The target is the NEDD8-conjugating enzyme ubc12-like protein from Asterias.

Target sequence: MAIVGNKDRPTTATSRSLAKDFHRLVKNISGMSGGQARLVSWDESDLKKGIVVSVVPDTGLYKDGEFIFAISCNSKYPNQAPNVNCRTFVYHPNIDAIDSEGDICLNLLDDGYWSSNMTLEDVVQGILFLMHNPNLEDPLCVLFSPEMDAQDFAENVRMSLDGGMVEGYHFEKNRVKDILKGHVDEPQLPSGGRVDEAMAPSELDGSANKNKNERRKMEVSEGGVGDLVGAGVDFTKS

Starting minibinder sequence: MRSSSELQSEATKLYGEILEAYFDDDITLEELLERKEEFEELVEEKGEDDDDEVNAQIDFMPRFLNYMARFLEAESQ

The predicted pose of the binder on its target:
């Protein structure tokens, strides 16, 4: 039903604003992330319910791991921040894989820091920042403490991505190269393996080149001015 | 006969026009469906591209047009 005075209805205005921000995200996600992020899926009946992105950091402790994030919004977007959860079982101080279903601690999403002129692109950039800058000083996840030795932390992250036991929890192997190969002699696929190119099931047989080819044809990426406005904003702390 | 590149450019332009009208609240469901049909005819005439990125974009666009049409249909109820 078209609602009389629809400009005043929060859900109608929110839906068009979200749809615009979503389309801009799809257009720019590869370019703005240097190929580290991609759209996995979206709820084609109700965009607020789910936008799913993949993040594969190209440097740092989480390099080459694939981490799946679900973004959902309520009817007040962009006046209220989206909700973001990590679907990948990950060893990360600011992602609570233990006591929640992947709640993340990202300051950008807090009411005091979120601004109605922020977009889904800012959310994805915040997620990328979080994966490159894990913060042990105020951990969300109970497995971590500020007193944890930095070398032990780094080794635990490495062990978790290679697959194995870390702090009493099993972590499935999570390296994009190993997952995308689809080798029979690699029997363990991480939970993220189910989302290995969920849009393209054939991705298991070495389709990494395919993702890179998609960046070469960037004629639809001419975006709004100021897409790169993340000038030193710290997404993990106030 | 238009080339594959000319068809892609025309389809992309039409898609962008539909998007702008939708985001500006300047398109009705009937107009959207008519324009979507025009878009689909261009894509059908063009056929598959050698560039996988182009094919992925052309796969996404009609799904987003369907989303927009579904939203407008729901508003009219």
């Amino acid at each position: 039903m078209a609602i009389v005075g629809n400009k005043d209805r929060p859900t109608t205005a929110t839906s068009r604003s979200l749809a615009k921000d979503f389309h801009r995200l799809v257009k720019n996600i590869s370019g703005m992330s240097g190929g580290q992020a991609r759209l996995v899926s979206w709820d084609e009946s109700d965009l607020k319910k789910g936008i799913v992105v993949s993040v594969v950091p190209d440097t740092g402790l989480y390099k080459d791991g694939e981490f799946i994030f679900a973004i959902s919004c309520n009817s007040k977007y962009p006046n209220q921040a989206p909700n973001v959860n990590c679907r990948t079982f990950v060893y990360h101080p600011n992602i609570d894989a233990i006591d929640s279903e992947g709640d993340i601690c990202l300051n950008l999403l807090d009411d005091g820091y979120w601004s109605s002129n922020m977009t889904l692109e800012d959310v994805v950039q915040g997620i990328l920042f979080l994966m490159h800058n894990p913060n042990l000083e105020d951990p969300l996840c109970v497995l971590f403490s500020p007193e944890m030795d930095a070398q032990d932390f780094a080794e635990n992250v490495r062990m978790s991505l290679d697959g194995g036991m870390v702090e009493g929890y099993h972590f499935e192997k999570n390296r994009v190269k190993d997952i995308l190969k689809g080798h029979v002699d690699e029997p363990q696929l991480p939970s993220g393996g189910r989302v290995d190119e969920a849009m393209a099931p054939s991705e298991l047989d070495g389709s990494a080149n395919k993702n890179k080819n998609e960046r070469r044809k960037m004629e639809v990426s001419e975006g709004g001015v100021g897409d790169l406005v993340g000038a030193g904003v710290d997404f993990t702390k106030s | 006969m238009r080339s594959s590149s000319e068809l892609q450019s025309e389809a992309t332009k039409l898609y962008g026009e539909i998007l702008e009208a939708y985001f500006d609240d300047d398109i009705t469901l009937e107009e959207l469906l008519e324009r979507k049909e025009e878009f689909e005819e261009l894509v059908e005439e063009k056929g598959e591209d050698d560039d996988d990125e182009v094919n992925a974009q052309i796969d996404f666009m009609p799904r987003f047009l369907n989303y927009m049409a579904r939203f407008l249909e729901a508003e009219s109820q």

All structures and outcomes below were predicted computationally, and none has been tested by experiment.

## Candidate 1

Y15Q + Q77L gave far lower predicted affinity than the starting design, the first parent. Y15, on the binder's first helix, had lain against target H23 and hydrogen-bonded to it, while the terminal Q77 had no regular partner. The candidate could not be placed reliably, probably because glutamine lacked tyrosine's reach and flat ring.

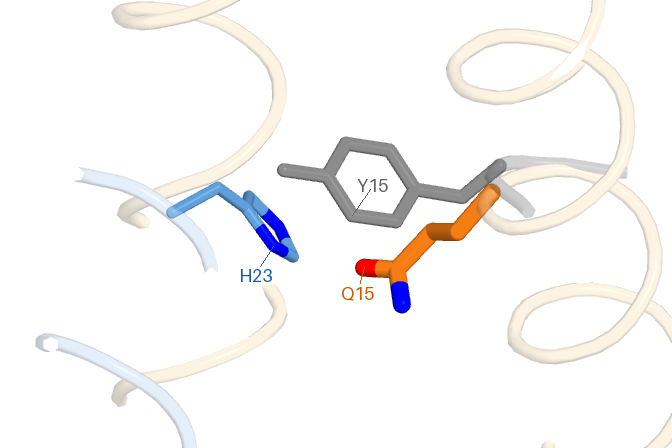
Y15Q overlaid on the parent's pose near target H23, with the old side chain gray, the new one orange and target residues blue. These views use one predicted model apiece and draw its polar contacts as dashes; a bond that most other predictions lack is treated as absent in the text.

## Candidate 2

With A74L + E75N, predicted affinity was essentially unchanged, and the parent stayed. Both positions lay late in binder helix 3, with 74 off the interface. Neutral N75 gave up the salt bridge to target R16 and, in a shifted pose, only grazed target R9 and P10. That bridge therefore seemed dispensable.

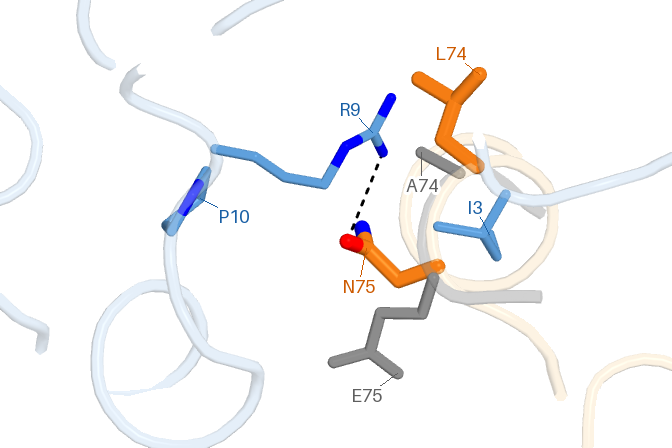
A74L + E75N in the new pose, with target I3, R9 and P10.

## Candidate 3

E53L + Q57R lowered predicted affinity. Neither helix 3 position engaged the target before or after, but the binder moved. Its Y15 lost target H23, and its E75 lost target R16. Binder E20 picked up target H23 and R24, and binder F23 reached target R16, but these gains apparently did not compensate.

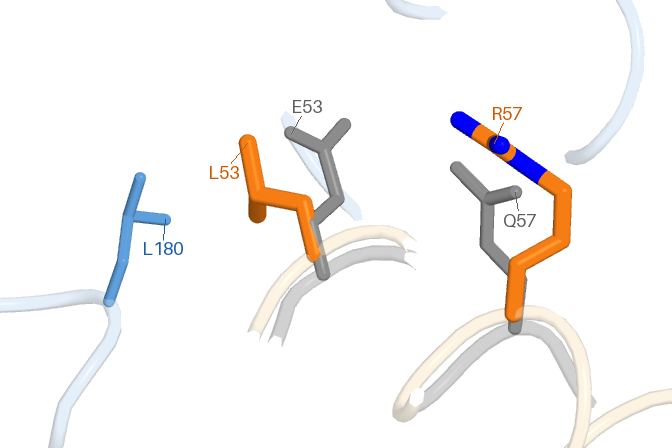
E53L + Q57R in the new pose, with target L180.

## Candidate 4

Predicted affinity fell sharply with D52P + F64L, and no dependable pose emerged. F64, in the middle of binder helix 3, had nestled among target A19, F22, H23 and W42. Leucine may have been too small for this largely aromatic patch, although proline at the noncontacting position 52 could also have altered the helix's start.

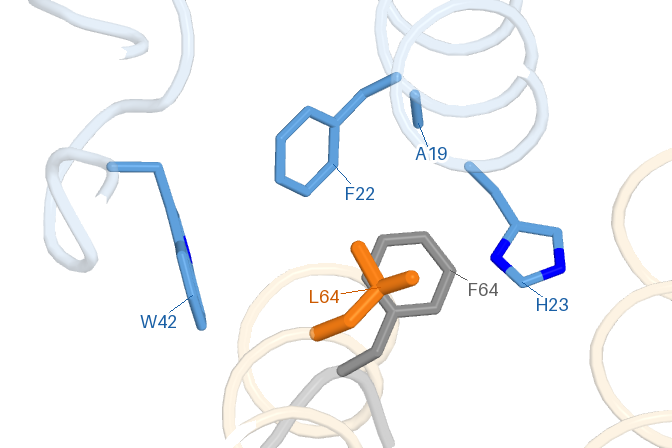
F64L with target A19, F22, H23 and W42.

## Candidate 5

E53P + S76M had much lower predicted affinity. These positions, at opposite ends of binder helix 3, made no lasting target contact in either design, yet the binder docked differently. Proline may have disturbed the backbone, but the contacts offered no explanation.

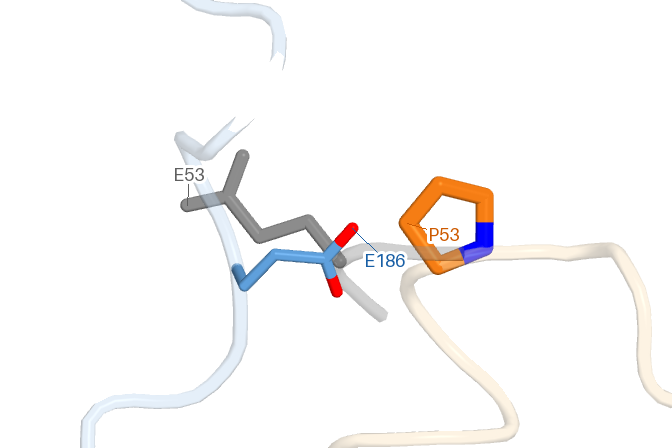
E53P in the new pose, with target E186.

## Candidate 6

For D51V + R63F + A74T, predicted affinity was far lower and the placement uncertain. Of these binder residues, only R63 on helix 3 had engaged the target, lying along its E44 and forming a salt bridge. Phenylalanine could not pair with that charge, a plausible cause of the decline.

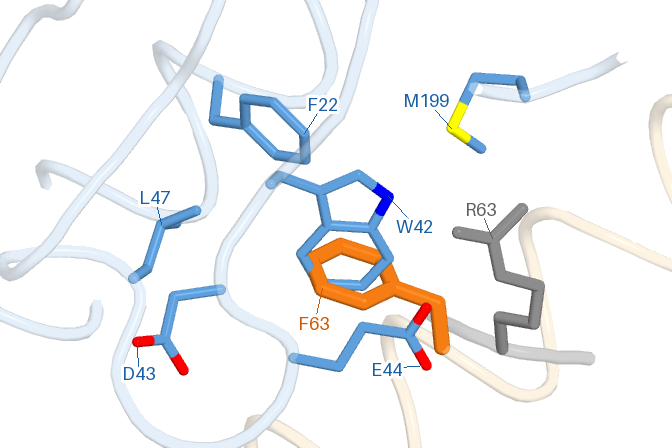
R63F overlaid on the parent's pose, with target residues including W42, D43 and E44.

## Candidate 7

F23Y + E53A + F60E brought a large drop in predicted affinity, with no trustworthy pose. Binder F23, on helix 1, had rested on target A19 and K20, and binder F60, on helix 3, had covered target F22, H23, V26 and W42. A carboxylate in that hydrophobic patch was the likeliest problem, though the other edits may have contributed.

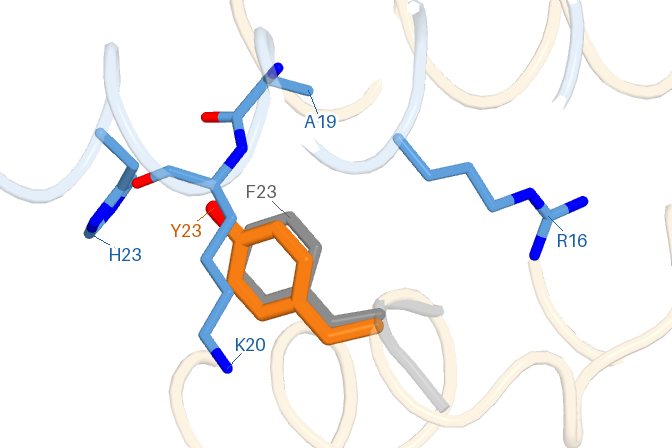
F23Y overlaid on the parent's pose, with target R16, A19, K20 and H23.

## Candidate 8

Under F23I + Q57I + E73Y, predicted affinity was again much lower, and docking was unresolved. Binder Q57 and E73 had been clear of the target, so suspicion fell on position 23. Isoleucine remained hydrophobic but perhaps could not span target A19 and K20 as the ring had.

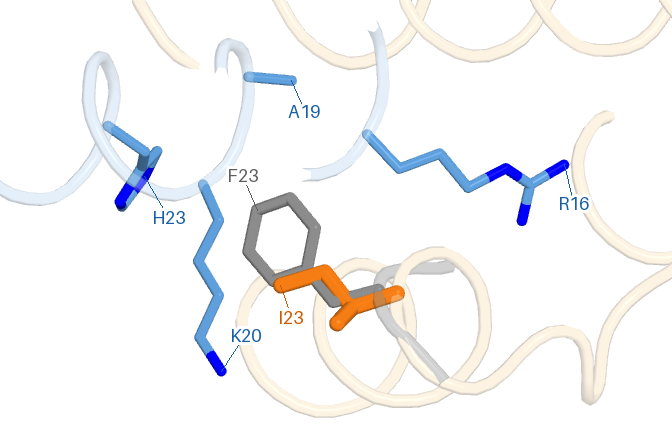
F23I overlaid on the parent's pose, with target R16, A19, K20 and H23.

## Candidate 9

D52H + F64L left predicted affinity far below the parent's, without a reliable pose. This repeated candidate 4 without the proline, strengthening the inference that leucine could not replace the binder's ring beside target F22 and W42. Still, both candidates had also removed binder D52.

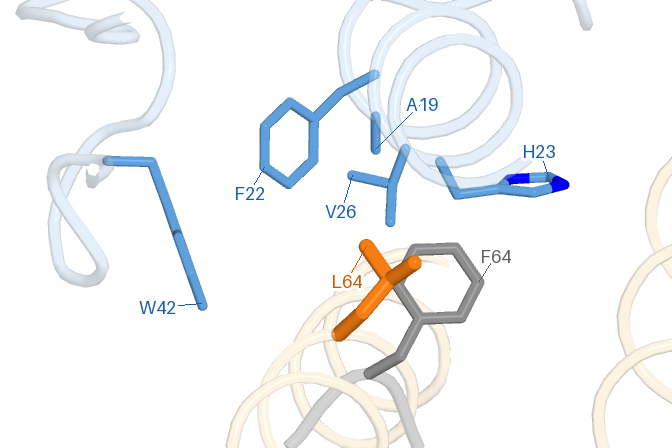
F64L with target A19, F22, H23, V26 and W42.

## Candidate 10

A steep fall in predicted affinity followed D51Y + A56R. Binder position 51 sat in the loop before helix 3, and 56 within that helix. The binder adopted another pose, but neither the old nor the new side chains held the target, leaving the loss unexplained.

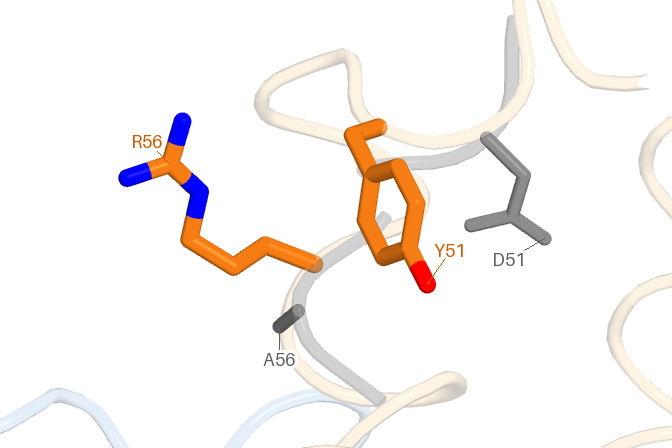
D51Y + A56R in the new pose, with no target residue close enough to draw.

## Candidate 11

F23H + R63Y made predicted affinity much lower and left the binder's position in doubt. Histidine offered a smaller, more polar ring to target A19 and K20, while tyrosine lacked the charge to pair with target E44. Either could have been responsible.

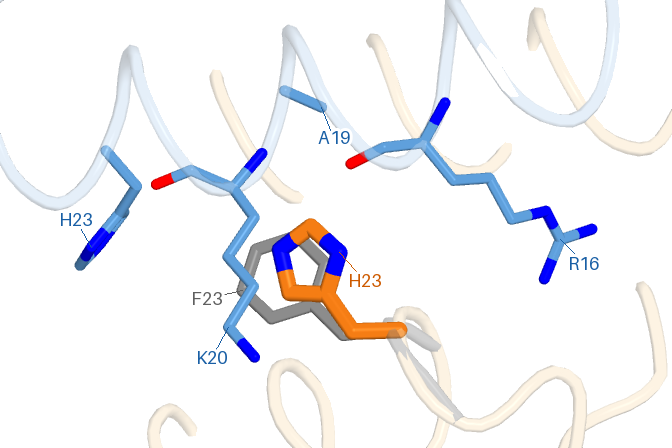
F23H overlaid on the parent's pose, with target R16, A19, K20 and H23.

## Candidate 12

Predicted affinity was far lower for F23E + Q57V + F64I, which docked in another way. Binder E23 left target A19 and K20 and merely brushed K27, N28 and G31, while binder V57 skimmed target L180. Binder I64 kept only W42 of its former target partners. Losing both rings probably undermined the hydrophobic face.

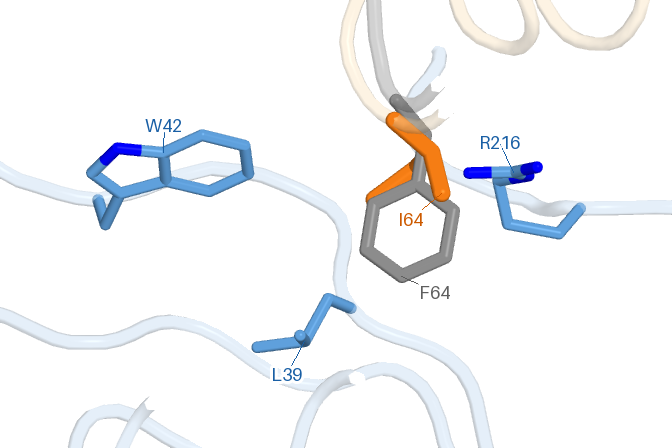
F64I in the new pose, with target L39, W42 and R216.

## Candidate 13

With D51P + E73A, predicted affinity dropped greatly and no pose was convincing. Neither binder residue had been a regular contact, so the interface gave no clear reason. Aspartate just before a helix often stabilizes its first turn, which might account for the declines whenever D51 was replaced.

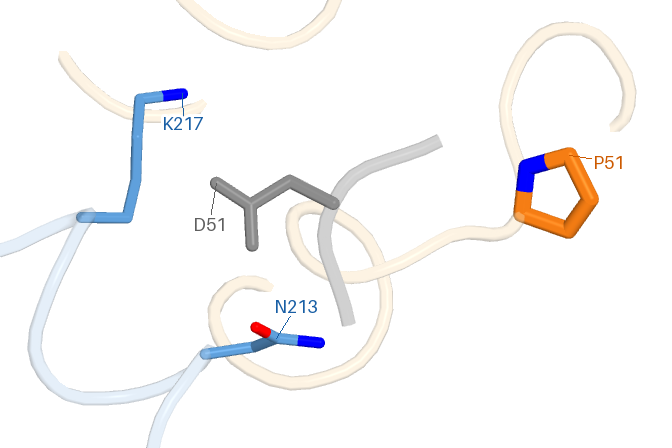
D51P overlaid on the parent's pose, with target N213 and K217.

## Candidate 14

T12A + E53K raised predicted affinity and became the parent. The pose shifted, although neither binder position contacted the target consistently before or after. Alanine may have steadied helix 1, or lysine may have eased repulsion in the acidic stretch opening helix 3, but the contacts could not say.

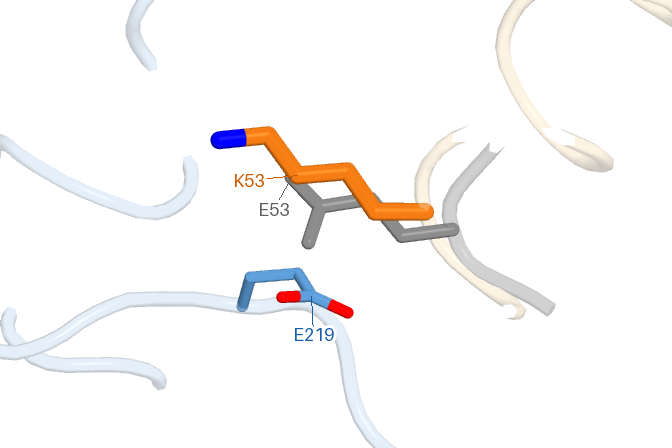
E53K in the new pose, with target E219.

## Candidate 15

D52N + F60V produced far lower predicted affinity than the new parent and could not be docked with certainty. The edit at the noncontacting position 52 was chemically mild. Valine at binder position 60, however, was probably too short to cover target F22, V26 and W42, suggesting that size mattered alongside hydrophobicity.

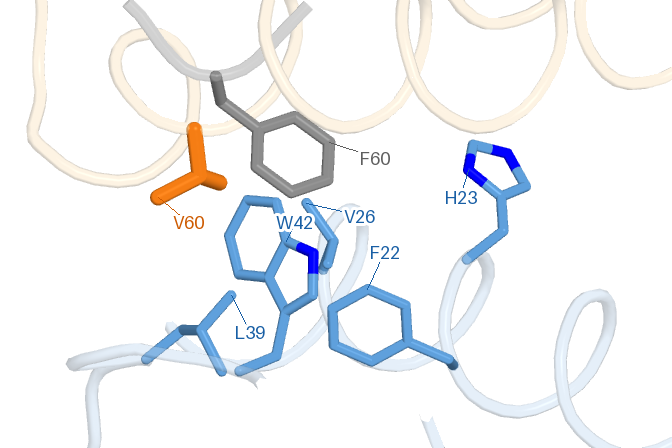
F60V with target F22, H23, V26, L39 and W42.

## Candidate 16

Predicted affinity was higher with K13A + F71E, and both edits were carried forward. Binder position 13, on helix 1, stayed off the interface. F71, on helix 3, had leaned on target S15 and R16, whereas E71 just grazed target S45 in an adjusted pose. This polar edge apparently did not need a ring, though neither edit could be credited alone.

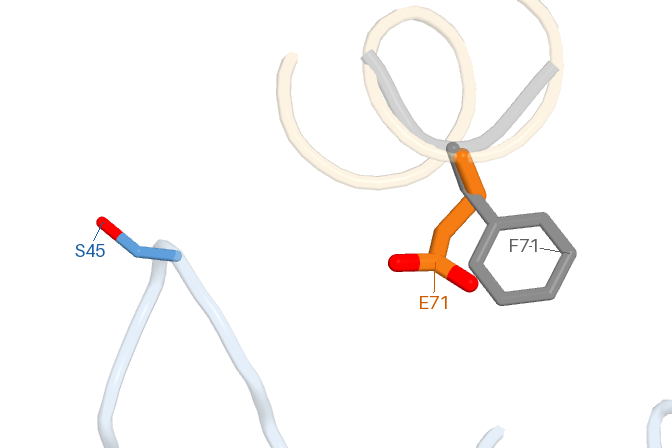
F71E in the new pose, with target S45.

## Candidate 17

S5E + P62I + Y67F gave higher predicted affinity and became the next parent. Binder positions 5 and 62 remained out of contact. Binder F67 kept tyrosine's hold on target W42 and L47 and added A19, which binder F64 released as the pose moved. Binder F60 also gained target F235. Dropping the hydroxyl may have suited this nonpolar surface, and removing proline may have regularized helix 3.

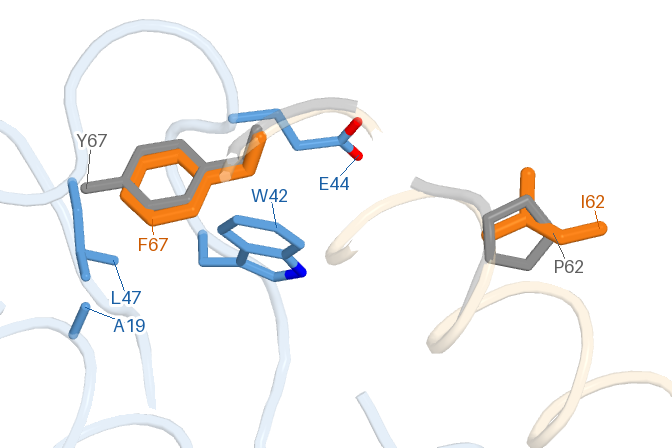
P62I + Y67F in the new pose, with target A19, W42, E44 and L47.

## Candidate 18

L19F + F64Y resulted in much lower predicted affinity and a different pose. On binder helix 1, L19 had touched target H23, while F19 added a backbone hydrogen bond with it and reached target V26, K27 and A231. Binder Y64 retained target F22, H23 and W42, gained V26 and hydrogen-bonded to H23. Despite the added contacts, the bulkier side chains may have pushed the binder out of a better fit.

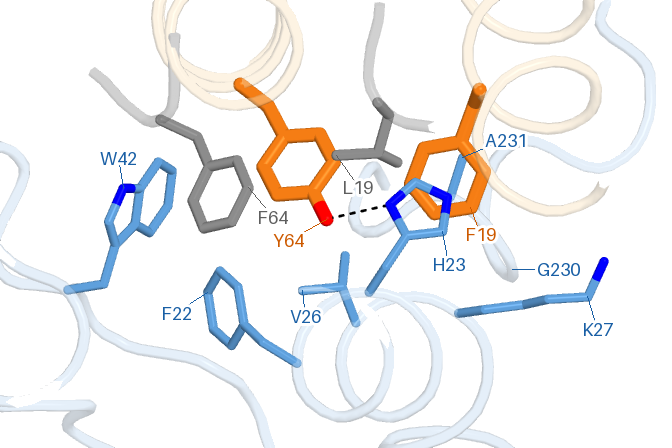
L19F + F64Y with target residues including F22, H23, V26, K27 and W42.

## What the predictions favor

Candidate 17 was the best design, with far higher predicted affinity than the start and a confidently modelled interface. It carried S5E + T12A + K13A + E53K + P62I + Y67F + F71E.

Final sequence: MRSSEELQSEAAALYGEILEAYFDDDITLEELLERKEEFEELVEEKGEDDDDKVNAQIDFMIRFLNFMARELEAESQ

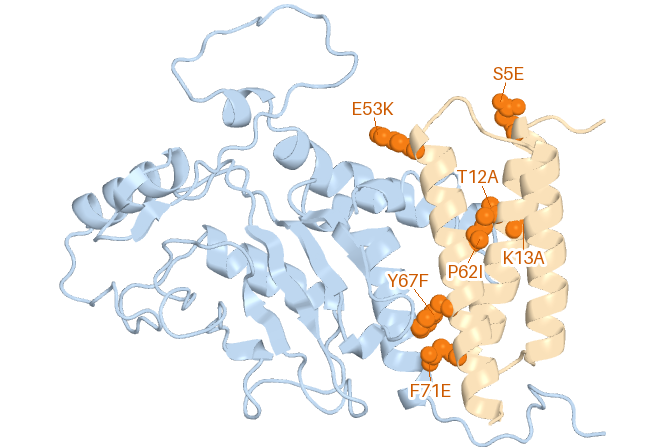
The final complex, with the target pale blue, the binder pale orange and side chains that differ from the start as orange spheres.

The predictions favored phenylalanines at binder positions 60, 64 and 67, covering the target's hydrophobic patch around F22 and W42. From helix 1, binder Y15, L19 and F23 gathered around target H23, with tyrosine supplying a hydrogen bond and phenylalanine also covering target A19 and K20.

Polar contacts framed this core. Binder R63 paired with target E44, and binder R70 hydrogen-bonded to that residue's backbone. Target R16 was held by binder Y22, D25 and E75, though the last appeared replaceable. Away from the core, the predictions favored designs with alanines at binder positions 12 and 13, lysine at 53, glutamate at 71 and no proline at 62.

Since edits always came in groups, the warnings remain inferences. The predictions argued against smaller or more polar residues at binder positions 15, 23, 60 and 64, added bulk at 19 and 64 together, loss of the positive charge at 63, and replacement of the aspartates at 51 and 52.